Interviewer: The target is an anti-sigma factor antagonist from Eubacteriales: MLNISKTQNGNPTILAVKGRLDTITSKKLADEFEELFKSGTNALIIDCASLNYLSSAGLRVLMMAQKRLSTTGGSLIIKNCSETVYEIFKTTGFTNIMQIMT

The starting nanobody, numbered sequentially, is: QVQLAETGGGLVQPGGARTLSCAASESILRFIATGWYRQAPGKPRELVAEIDIEGKTKYGDSLKGRFTISRDNAANTVNLQMNNLAPEDTALYYCNARRFLFGRSQDYWGQGTQVTVSS

Modelled complex:
């Protein structure tokens, strides 16, 4: 299960994500990103304080958002990662291409 | 390469006010923090003020509320309002921007703008 809430709307937009980013739930996040990009969002923070699980499907959704924002000169920052989630980002090399904080 | 350009320095009388501005070559929202540091001759560089991407501010211990940092996202600038300036505020003021990549902080610096407080 994945719960997504917008805790700040604009400059930057902050999304809090709760639960699991897996093969089933990652589409929910991808759809949310598409709506934000349609509305012109250019600066985005993902608050991972309540994120318990991150799969390769979840990583792909985040990579596509980073790529989209980079094309428009925007930004994606990921914050409040647990040690477990942060290690996934680190071992997959995502910390080299995105700003990811614990 | 990130470029930071400071403006607004110069000579000011004690008790006076001055605004410094820092323009960035990239959107300032691409950095986790931006701000101002200063260095007087013979002294280490010290934090003056910092504003993070969420708008939270942090100030150096010795400033006692005389300085205010603000961010103008539309103008892509970070501004420092300095009030009630004293000779001890004489320093080279540097704009700083910070990213967090490769598991560590990466800092970018401007060339600095001189503020000199004297009668």
């Amino acid at each position: 299960m994945l719960n997504i809430s917008k805790t700040q709307n604009g400059n930057p937009t902050i999304l809090a994500v709760k639960g699991r980013l897996d093969t089933i739930t990652s589409k929910k996040l991808a759809d949310e990103f598409e709506e934000l990009f349609k509305s012109g969002t250019n600066a985005l923070i993902i608050d991972c304080a309540s994120l318990n699980y991150l799969s390769s499907a979840g990583l792909r959704v985040l990579m596509m958002a980073q790529k989209r924002l980079s094309t428009t000169g925007g930004s994606l920052i990921i914050k409040n990662c647990s040690e477990t989630v942060y290690e996934i980002f680190k071992t997959t090399g995502f910390t080299n291409i995105m700003q990811i904080m614990t | 390469q990130v470029q930071l350009a400071e403006t607004g320095g110069g000579l000011v009388q004690p008790g006076g006010a001055r605004t410094l501005s820092c323009a960035a070559s990239e959107s300032i929202l691409r950095f986790i923090a931006t701000g101002w540091y200063r260095q007087a001759p013979g002294k280490p560089r010290e934090l003056v003020a910092e504003i993070d991407i969420e708008g939270k501010t942090k100030y150096g211990d010795s400033l006692k509320g005389r300085f205010t940092i603000s961010r103008d996202n539309a103008a892509n600038t970070v501004n420092l309002q300095m009030n009630n300036l004293a000779p001890e505020d004489t320093a080279l003021y540097y704009c700083n921007a910070r990213r967090f990549l490769f598991g560590r902080s990466q800092d970018y610096w401007g060339q600095g703008t001189q503020v000199t407080v004297s009668s």

Every structure and binding effect discussed here comes from computation, not measurement.

What does E54Y+F100L do to the starting design, our template?

Designer: The binder's Glu54, in CDR2, touches target Ile14 and forms a salt bridge with Lys79. Its Phe100, in CDR3, lies against target Met101 and hydrogen-bonds through its backbone to Gln99. The variant is predicted to be very harmful, and the model finds no reliable placement for it. Losing the charge pair may matter, but the two substitutions cannot be separated.

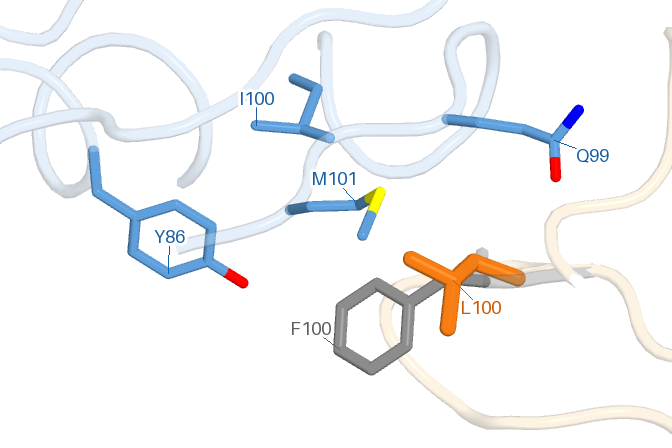
F100L near target Gln99, Ile100 and Met101, with the old side chain gray, the new one orange and target residues blue. In every panel, a dashed line is a polar contact in that particular model; the description keeps to bonds found in a majority of the models.

Interviewer: What about G103Y?

Designer: Gly103, in CDR3, only grazes target Tyr86 and Thr95. With tyrosine, the nanobody is far less likely to bind, by the model. The ring meets target Lys90 and Thr95, and binder Ile53 picks up target Pro12. These added contacts don't explain the loss; perhaps the rigid ring strains the loop.

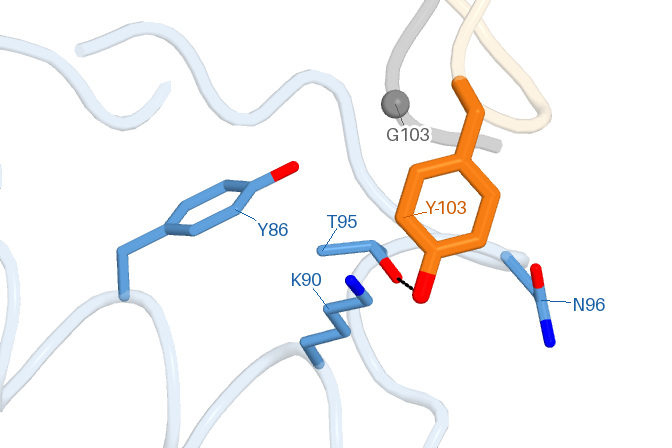
G103Y beside target Tyr86, Lys90, Thr95 and Asn96.

Interviewer: How does R30W+F102H fare?

Designer: Arg30, in CDR1, rests on target Ser75 and hydrogen-bonds to the Gly74 backbone, while its own backbone bonds to Gln99. Phe102, in CDR3, touches target Asn96 and pairs backbones with Thr95. This variant is expected to be a weaker binder. His102 keeps the old contacts, whereas Trp30 loses the bond to Gly74, a plausible but unisolated cause.

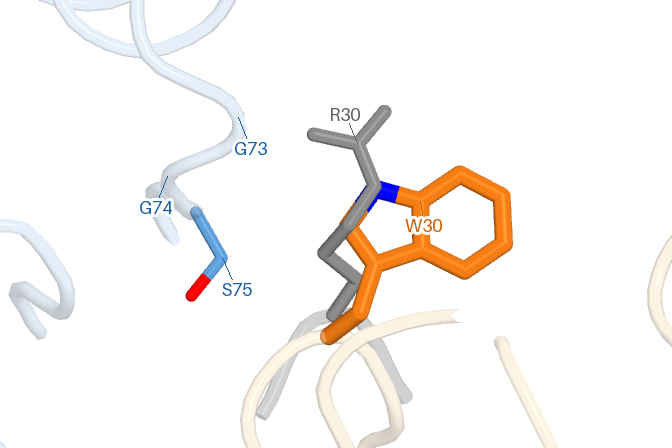
R30W next to target Gly73, Gly74 and Ser75.

Interviewer: And R99Y+L101H, both in CDR3?

Designer: Binder Arg99 leans on target Gln99, and Leu101 covers target Met98 and Gln99. The pair is computed to be unfavorable. Tyr99 still reaches Gln99, but His101 has no stable contact, and binder Phe102 loses its backbone bond to Thr95. Packing at 101 may help hold the neighboring backbone in place.

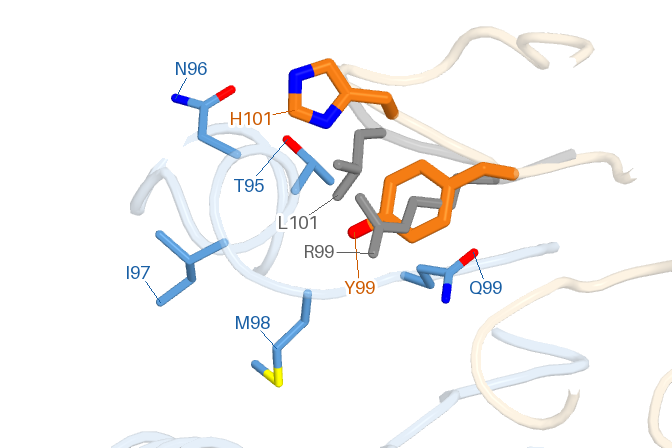
R99Y+L101H along target residues Thr95 to Gln99.

Interviewer: What happens with L29W?

Designer: Leu29, in CDR1, sits against target Ala43, with a backbone hydrogen bond to Ser75. The substitution is predicted to be harmless, though no improvement. Tryptophan keeps those contacts and extends to target Asn11 and Pro12. There seems to be room for a large ring, but little reward for it.

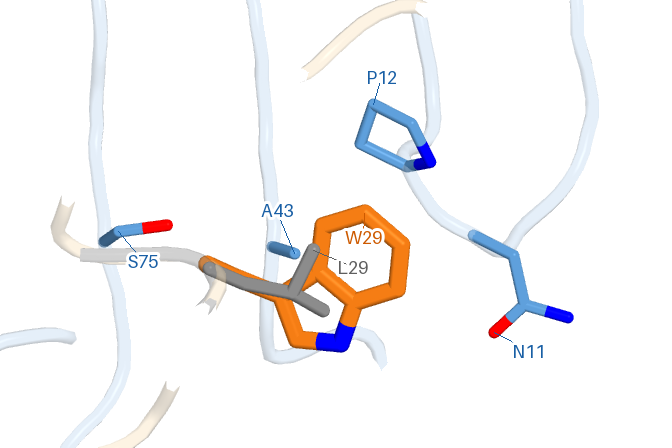
L29W among target Asn11, Pro12, Ala43 and Ser75.

Interviewer: How about L101Y?

Designer: It replaces the leucine lying over target Met98 and Gln99. The variant is more likely to bind, by the model, and becomes the template. Tyr101 retains both contacts and adds target Ile97. Its long ring, with a polar tip, probably suits a stretch that mixes nonpolar and polar groups.

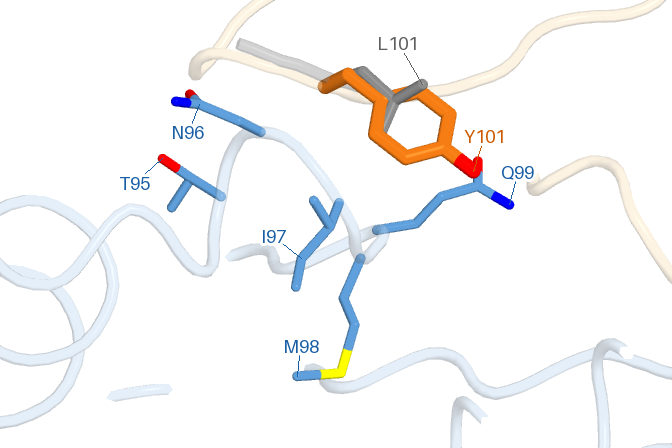
L101Y alongside target Thr95, Asn96, Ile97, Met98 and Gln99.

Interviewer: What comes of I32V+A33R?

Designer: Both are in CDR1, where Ile32 touches target Ile77 and Met101, and Ala33 has no lasting contact. Together the substitutions are predicted to be harmful. Val32 keeps the same partners and Arg33 finds none, so the contacts leave this unexplained. A long, charged side chain at 33 might disturb the nanobody's own loops.

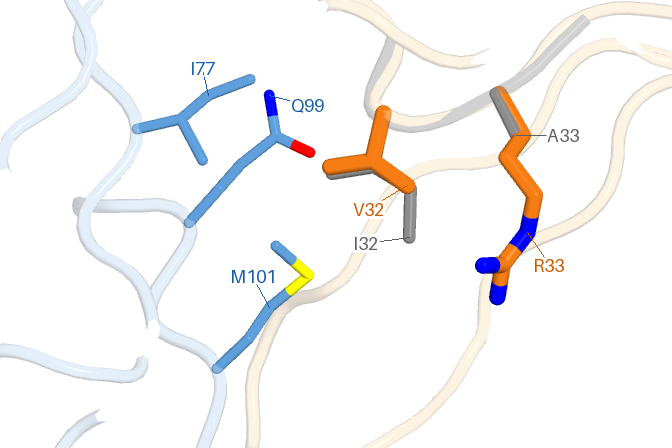
I32V+A33R near target Ile77, Gln99 and Met101.

Interviewer: And I32V+F102N?

Designer: Ile32 again gives way beside target Ile77 and Met101, along with Phe102, which touches Asn96 and shares a backbone bond with Thr95. Predicted binding is essentially unchanged, so the template stays. Val32 adds target Gln99, and binder Tyr101 reaches Asn96. Asn102 keeps the backbone bond and forms new hydrogen bonds with Thr95 and Asn96. Either both substitutions are neutral, or a gain from one offsets a cost from the other.

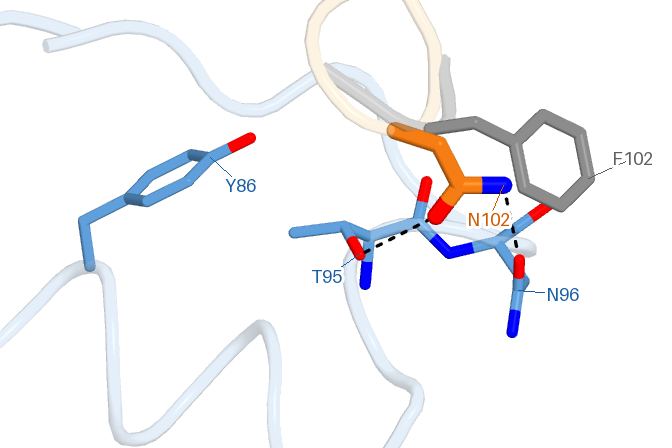
F102N beside target Tyr86, Thr95 and Asn96.

Interviewer: What does L29T+F31L do?

Designer: In CDR1, Leu29 contacts target Ala43 and Ser75, while Phe31 just brushes Ile77. A weaker binder is expected. Thr29 preserves leucine's contacts, and Leu31 makes no consistent contact. So small a change at the interface explains little, though the smaller side chains may support the loop less well.

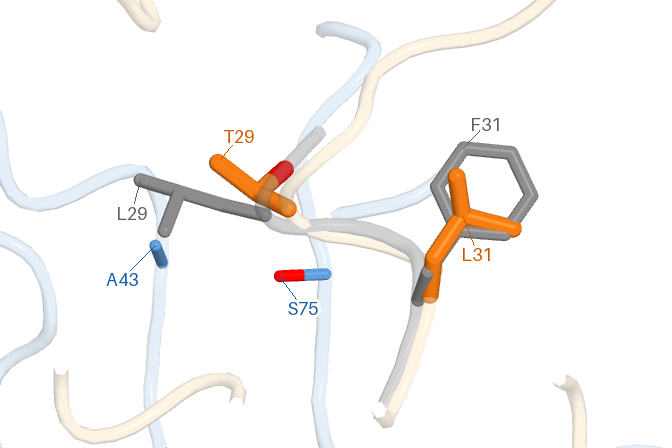
L29T+F31L near target Ala43 and Ser75.

Interviewer: How does the model treat I32M+Y101E?

Designer: Ile32 nestles against target Ile77 and Met101, and Tyr101 spans Ile97, Met98 and Gln99. The combination is computed to be strongly unfavorable, with no dependable bound arrangement. I suspect that replacing the ring with a charge removes important packing, but Met32 could also contribute.

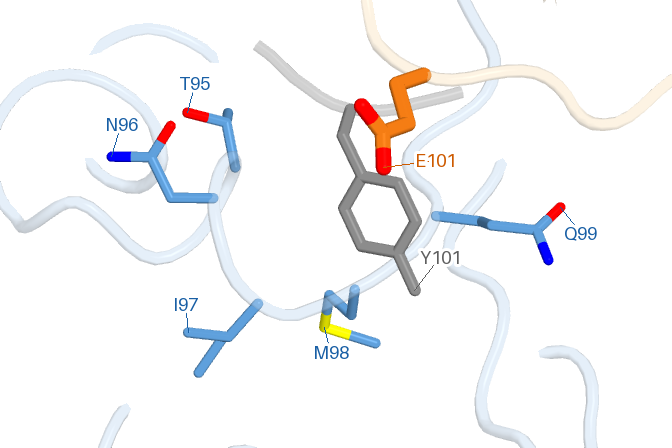
Y101E by target residues Thr95 to Gln99.

Interviewer: What about F100Q+F102N?

Designer: Phe100 lies on target Ile100 and Met101, its backbone bonded to Gln99. Phe102 has its contacts with Thr95 and Asn96. This pair is predicted to be helpful, and both substitutions enter the template. Gln100 gives up Ile100 but hydrogen-bonds to target Thr102. Asn102 again bonds to Thr95 and Asn96, and binder Tyr101 gains Asn96. Amides can donate and accept hydrogen bonds, which probably suits these polar partners, although neither substitution is seen alone.

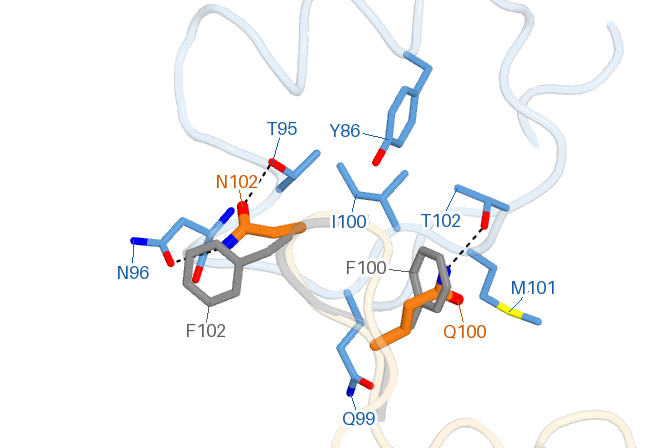
F100Q+F102N facing target Thr95, Asn96, Gln99, Met101 and Thr102.

Interviewer: Does K56R change anything?

Designer: Lys56, in CDR2, has no persistent contact with the target. The swap is computed to be neutral and is not kept. Arginine finds no partner either, as might be expected when one positive side chain replaces another away from the interface.

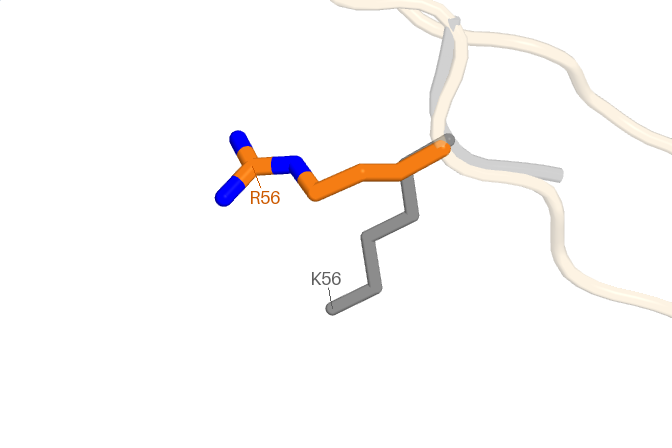
K56R, with no target residue near enough to draw.

Interviewer: And Q100L+Y101F?

Designer: Gln100 bonds to target Gln99 and Thr102 and touches Met101, while Tyr101 runs along Asn96 to Gln99. The variant is less likely to bind, by the model. Leu100 rests on Gln99 and Met101 and keeps the backbone bond, but loses Thr102. Phe101 only skims Thr95 and Asn96, and binder Asn102 loses packing and a hydrogen bond with Asn96. Both substitutions remove polar groups, which may help seat this loop.

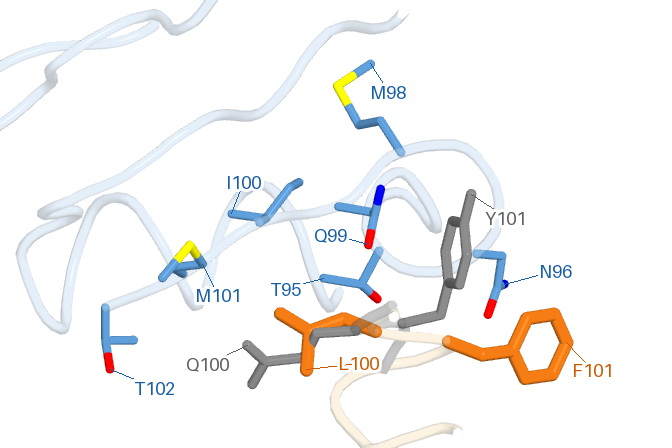
Q100L+Y101F near target Thr95, Asn96 and Met98 to Thr102.

Interviewer: Where does L29I+E54D lead?

Designer: Leu29 contacts target Asn11, Ala43 and Ser75. Glu54 lies against Ile14 and Lys79, forming a salt bridge with the lysine. These conservative substitutions are predicted to be harmful. Ile29 trades Asn11 for Asn42 and Gly74, and the shorter Asp54 keeps the salt bridge without the packing. In the framework, binder Arg71 loses a hydrogen bond to target Asn11 while Asn73 gains one. Shape and reach may matter even when the chemistry is preserved.

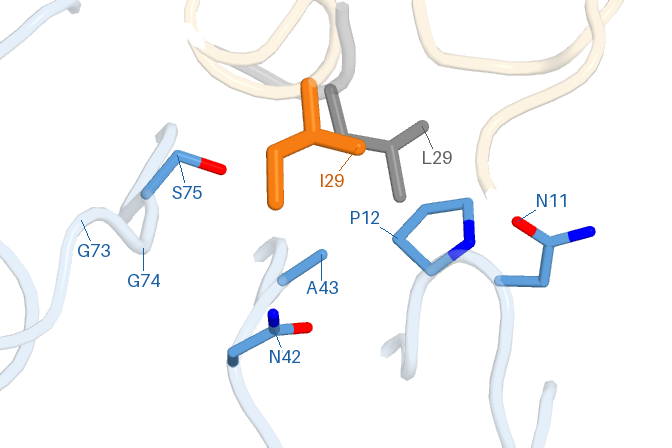
L29I amid target Asn11, Pro12, Asn42, Ala43, Gly74 and Ser75.

Interviewer: What is the result of R99K+G103R?

Designer: Arg99 touches target Gln99, and Gly103 hardly reaches Tyr86. The variant is expected to be a stronger binder and becomes the template. Lys99 keeps the Gln99 contact, while Arg103 forms a salt bridge with target Glu83 and lies against Tyr86 and Thr102. Elsewhere, binder Ile53 shifts from Ile77 to Met101, and Asn102 stops packing against Asn96. The new charge pair is the likeliest explanation, though Lys99 may share the credit.

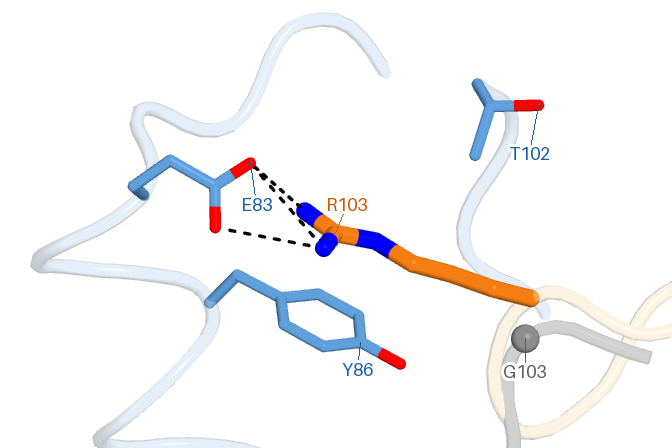
G103R with target Glu83, Tyr86 and Thr102.

Interviewer: How about R30L+R103Y?

Designer: Arg30 bonds to target Gly74 and Gln99 and rests on Ser75, and Arg103 has the Glu83 salt bridge beside Tyr86 and Thr102. Replacing both is computed to be highly unfavorable. Leu30 touches Gly74 but no longer bonds to it. Tyr103 contacts Tyr86, Ile100 and Thr102 without the salt bridge, and binder Gln100 loses its hydrogen bonds to Thr102. Packing apparently cannot replace these polar links, and tyrosine at 103 has already fared poorly alone.

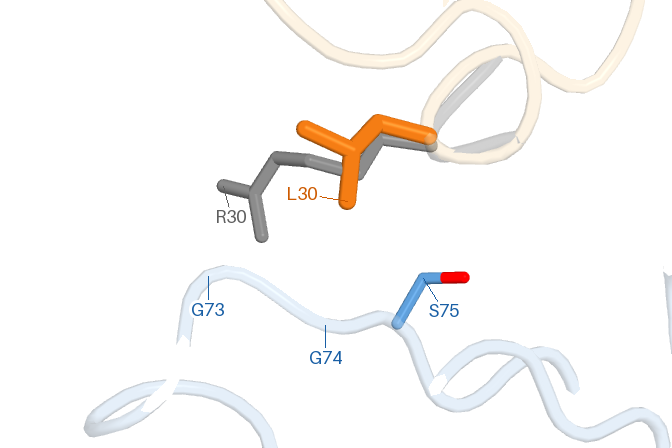
R30L beside target Gly73, Gly74 and Ser75.

Interviewer: What does Y101S do?

Designer: It removes the ring covering target Asn96 through Gln99. By the model, binding becomes less likely. Serine hydrogen-bonds to the Thr95 backbone, but the broad packing disappears, and binder Asn102 loses a bond to Asn96. This single substitution suggests that a hydroxyl without the ring is not enough.

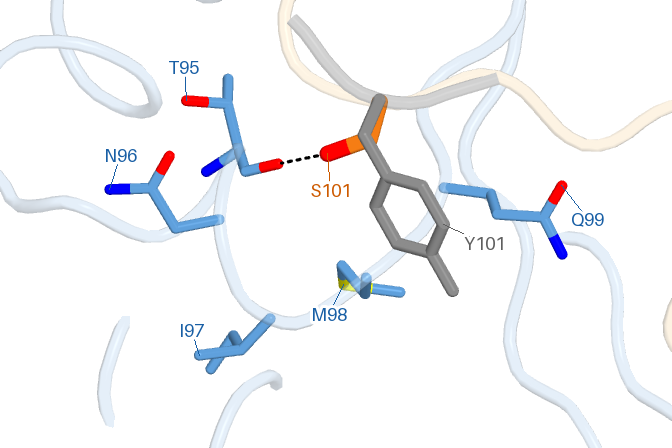
Y101S along target residues Thr95 to Gln99.

Interviewer: And E54H+N102S?

Designer: Glu54 forms the salt bridge with target Lys79, and Asn102 hydrogen-bonds to Thr95 and Asn96. A much weaker binder is expected. His54 manages only a hydrogen bond and packing with Lys79. Ser102 keeps the backbone pairing with Thr95 and bonds to Tyr86, but drops the amide's bonds. Binder Arg30 gains a bond to the Gly73 backbone, while Gln100 loses one to the Thr102 backbone. The new links probably fail to make up for the lost ones.

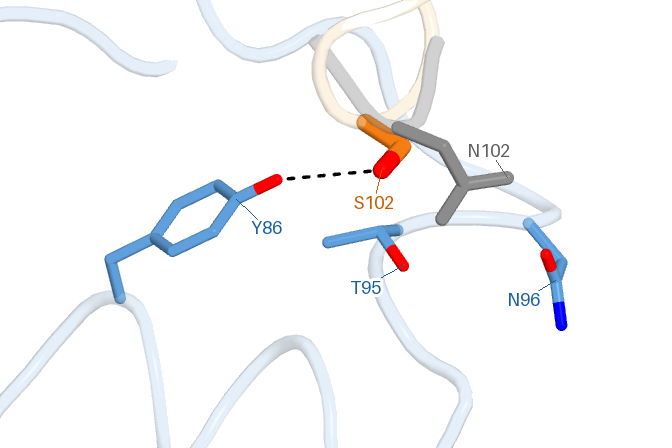
N102S near target Tyr86, Thr95 and Asn96.

Interviewer: What happens with Q100F+N102F?

Designer: It restores the original phenylalanines where Gln100 bonds to target Thr102 and Asn102 to Thr95 and Asn96. The reversal is predicted to be very harmful. Phe100 retains only its backbone bond to Gln99, and Phe102 merely touches Thr95. Binder Arg103 also loses Glu83 and Thr102, and Ile53 loses Pro12. The amides may therefore help position the arginine as well as making their own bonds.

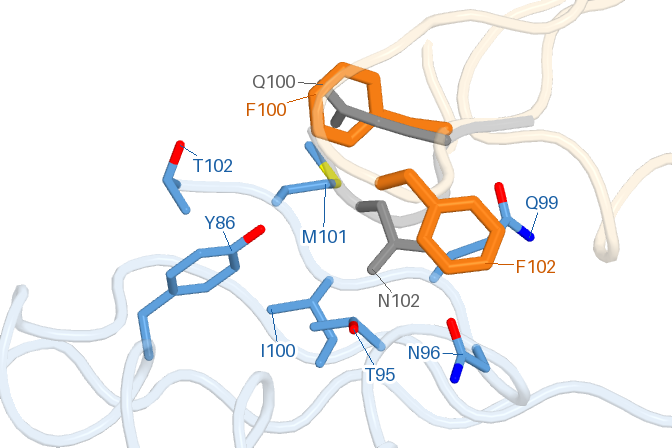
Q100F+N102F opposite target Tyr86, Thr95, Asn96 and Gln99 to Thr102.

Interviewer: Which design is best overall?

Designer: The template carrying R99K+F100Q+L101Y+F102N+G103R, all in CDR3. It is expected to be a much stronger binder than the starting design, and its interface is modelled with confidence.

Its sequence is: QVQLAETGGGLVQPGGARTLSCAASESILRFIATGWYRQAPGKPRELVAEIDIEGKTKYGDSLKGRFTISRDNAANTVNLQMNNLAPEDTALYYCNARKQYNRRSQDYWGQGTQVTVSS

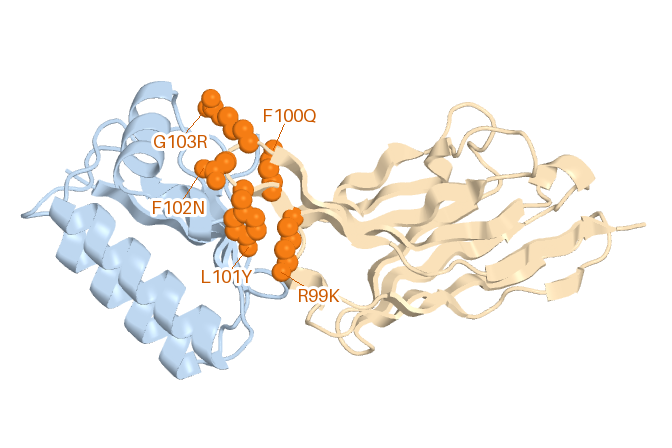
The final complex, with the target pale blue, the binder pale orange and the substituted side chains as orange spheres.

Interviewer: So what does this target want from a binder?

Designer: The predictions favor a CDR3 that follows target Thr95 to Thr102 with both packing and hydrogen bonds. That means tyrosine at binder position 101, flanked by glutamine at 100, reaching target Thr102, and asparagine at 102, reaching Thr95 and Asn96. They also favor opposite charges for the target's Glu83 and Lys79, supplied by binder Arg103 and Glu54.

Around these, the best design keeps Arg30 bonded to the target's Gly74 backbone, Lys99 against Gln99, and nonpolar side chains at 29, 32 and 53 against target Ala43, Ile77, Ile45 and Met101. Position 29 tolerates tryptophan, and 56 tolerates arginine.

The clearest things to avoid are tyrosine at 103 and serine at 101. Variants that replace Arg30 or Glu54, or put nonpolar residues back at 100 and 102, are also predicted to bind less well, though that evidence comes from paired substitutions. Extra contacts alone do not reliably improve predicted binding; the side chain seems to need the right reach and chemistry for its partner.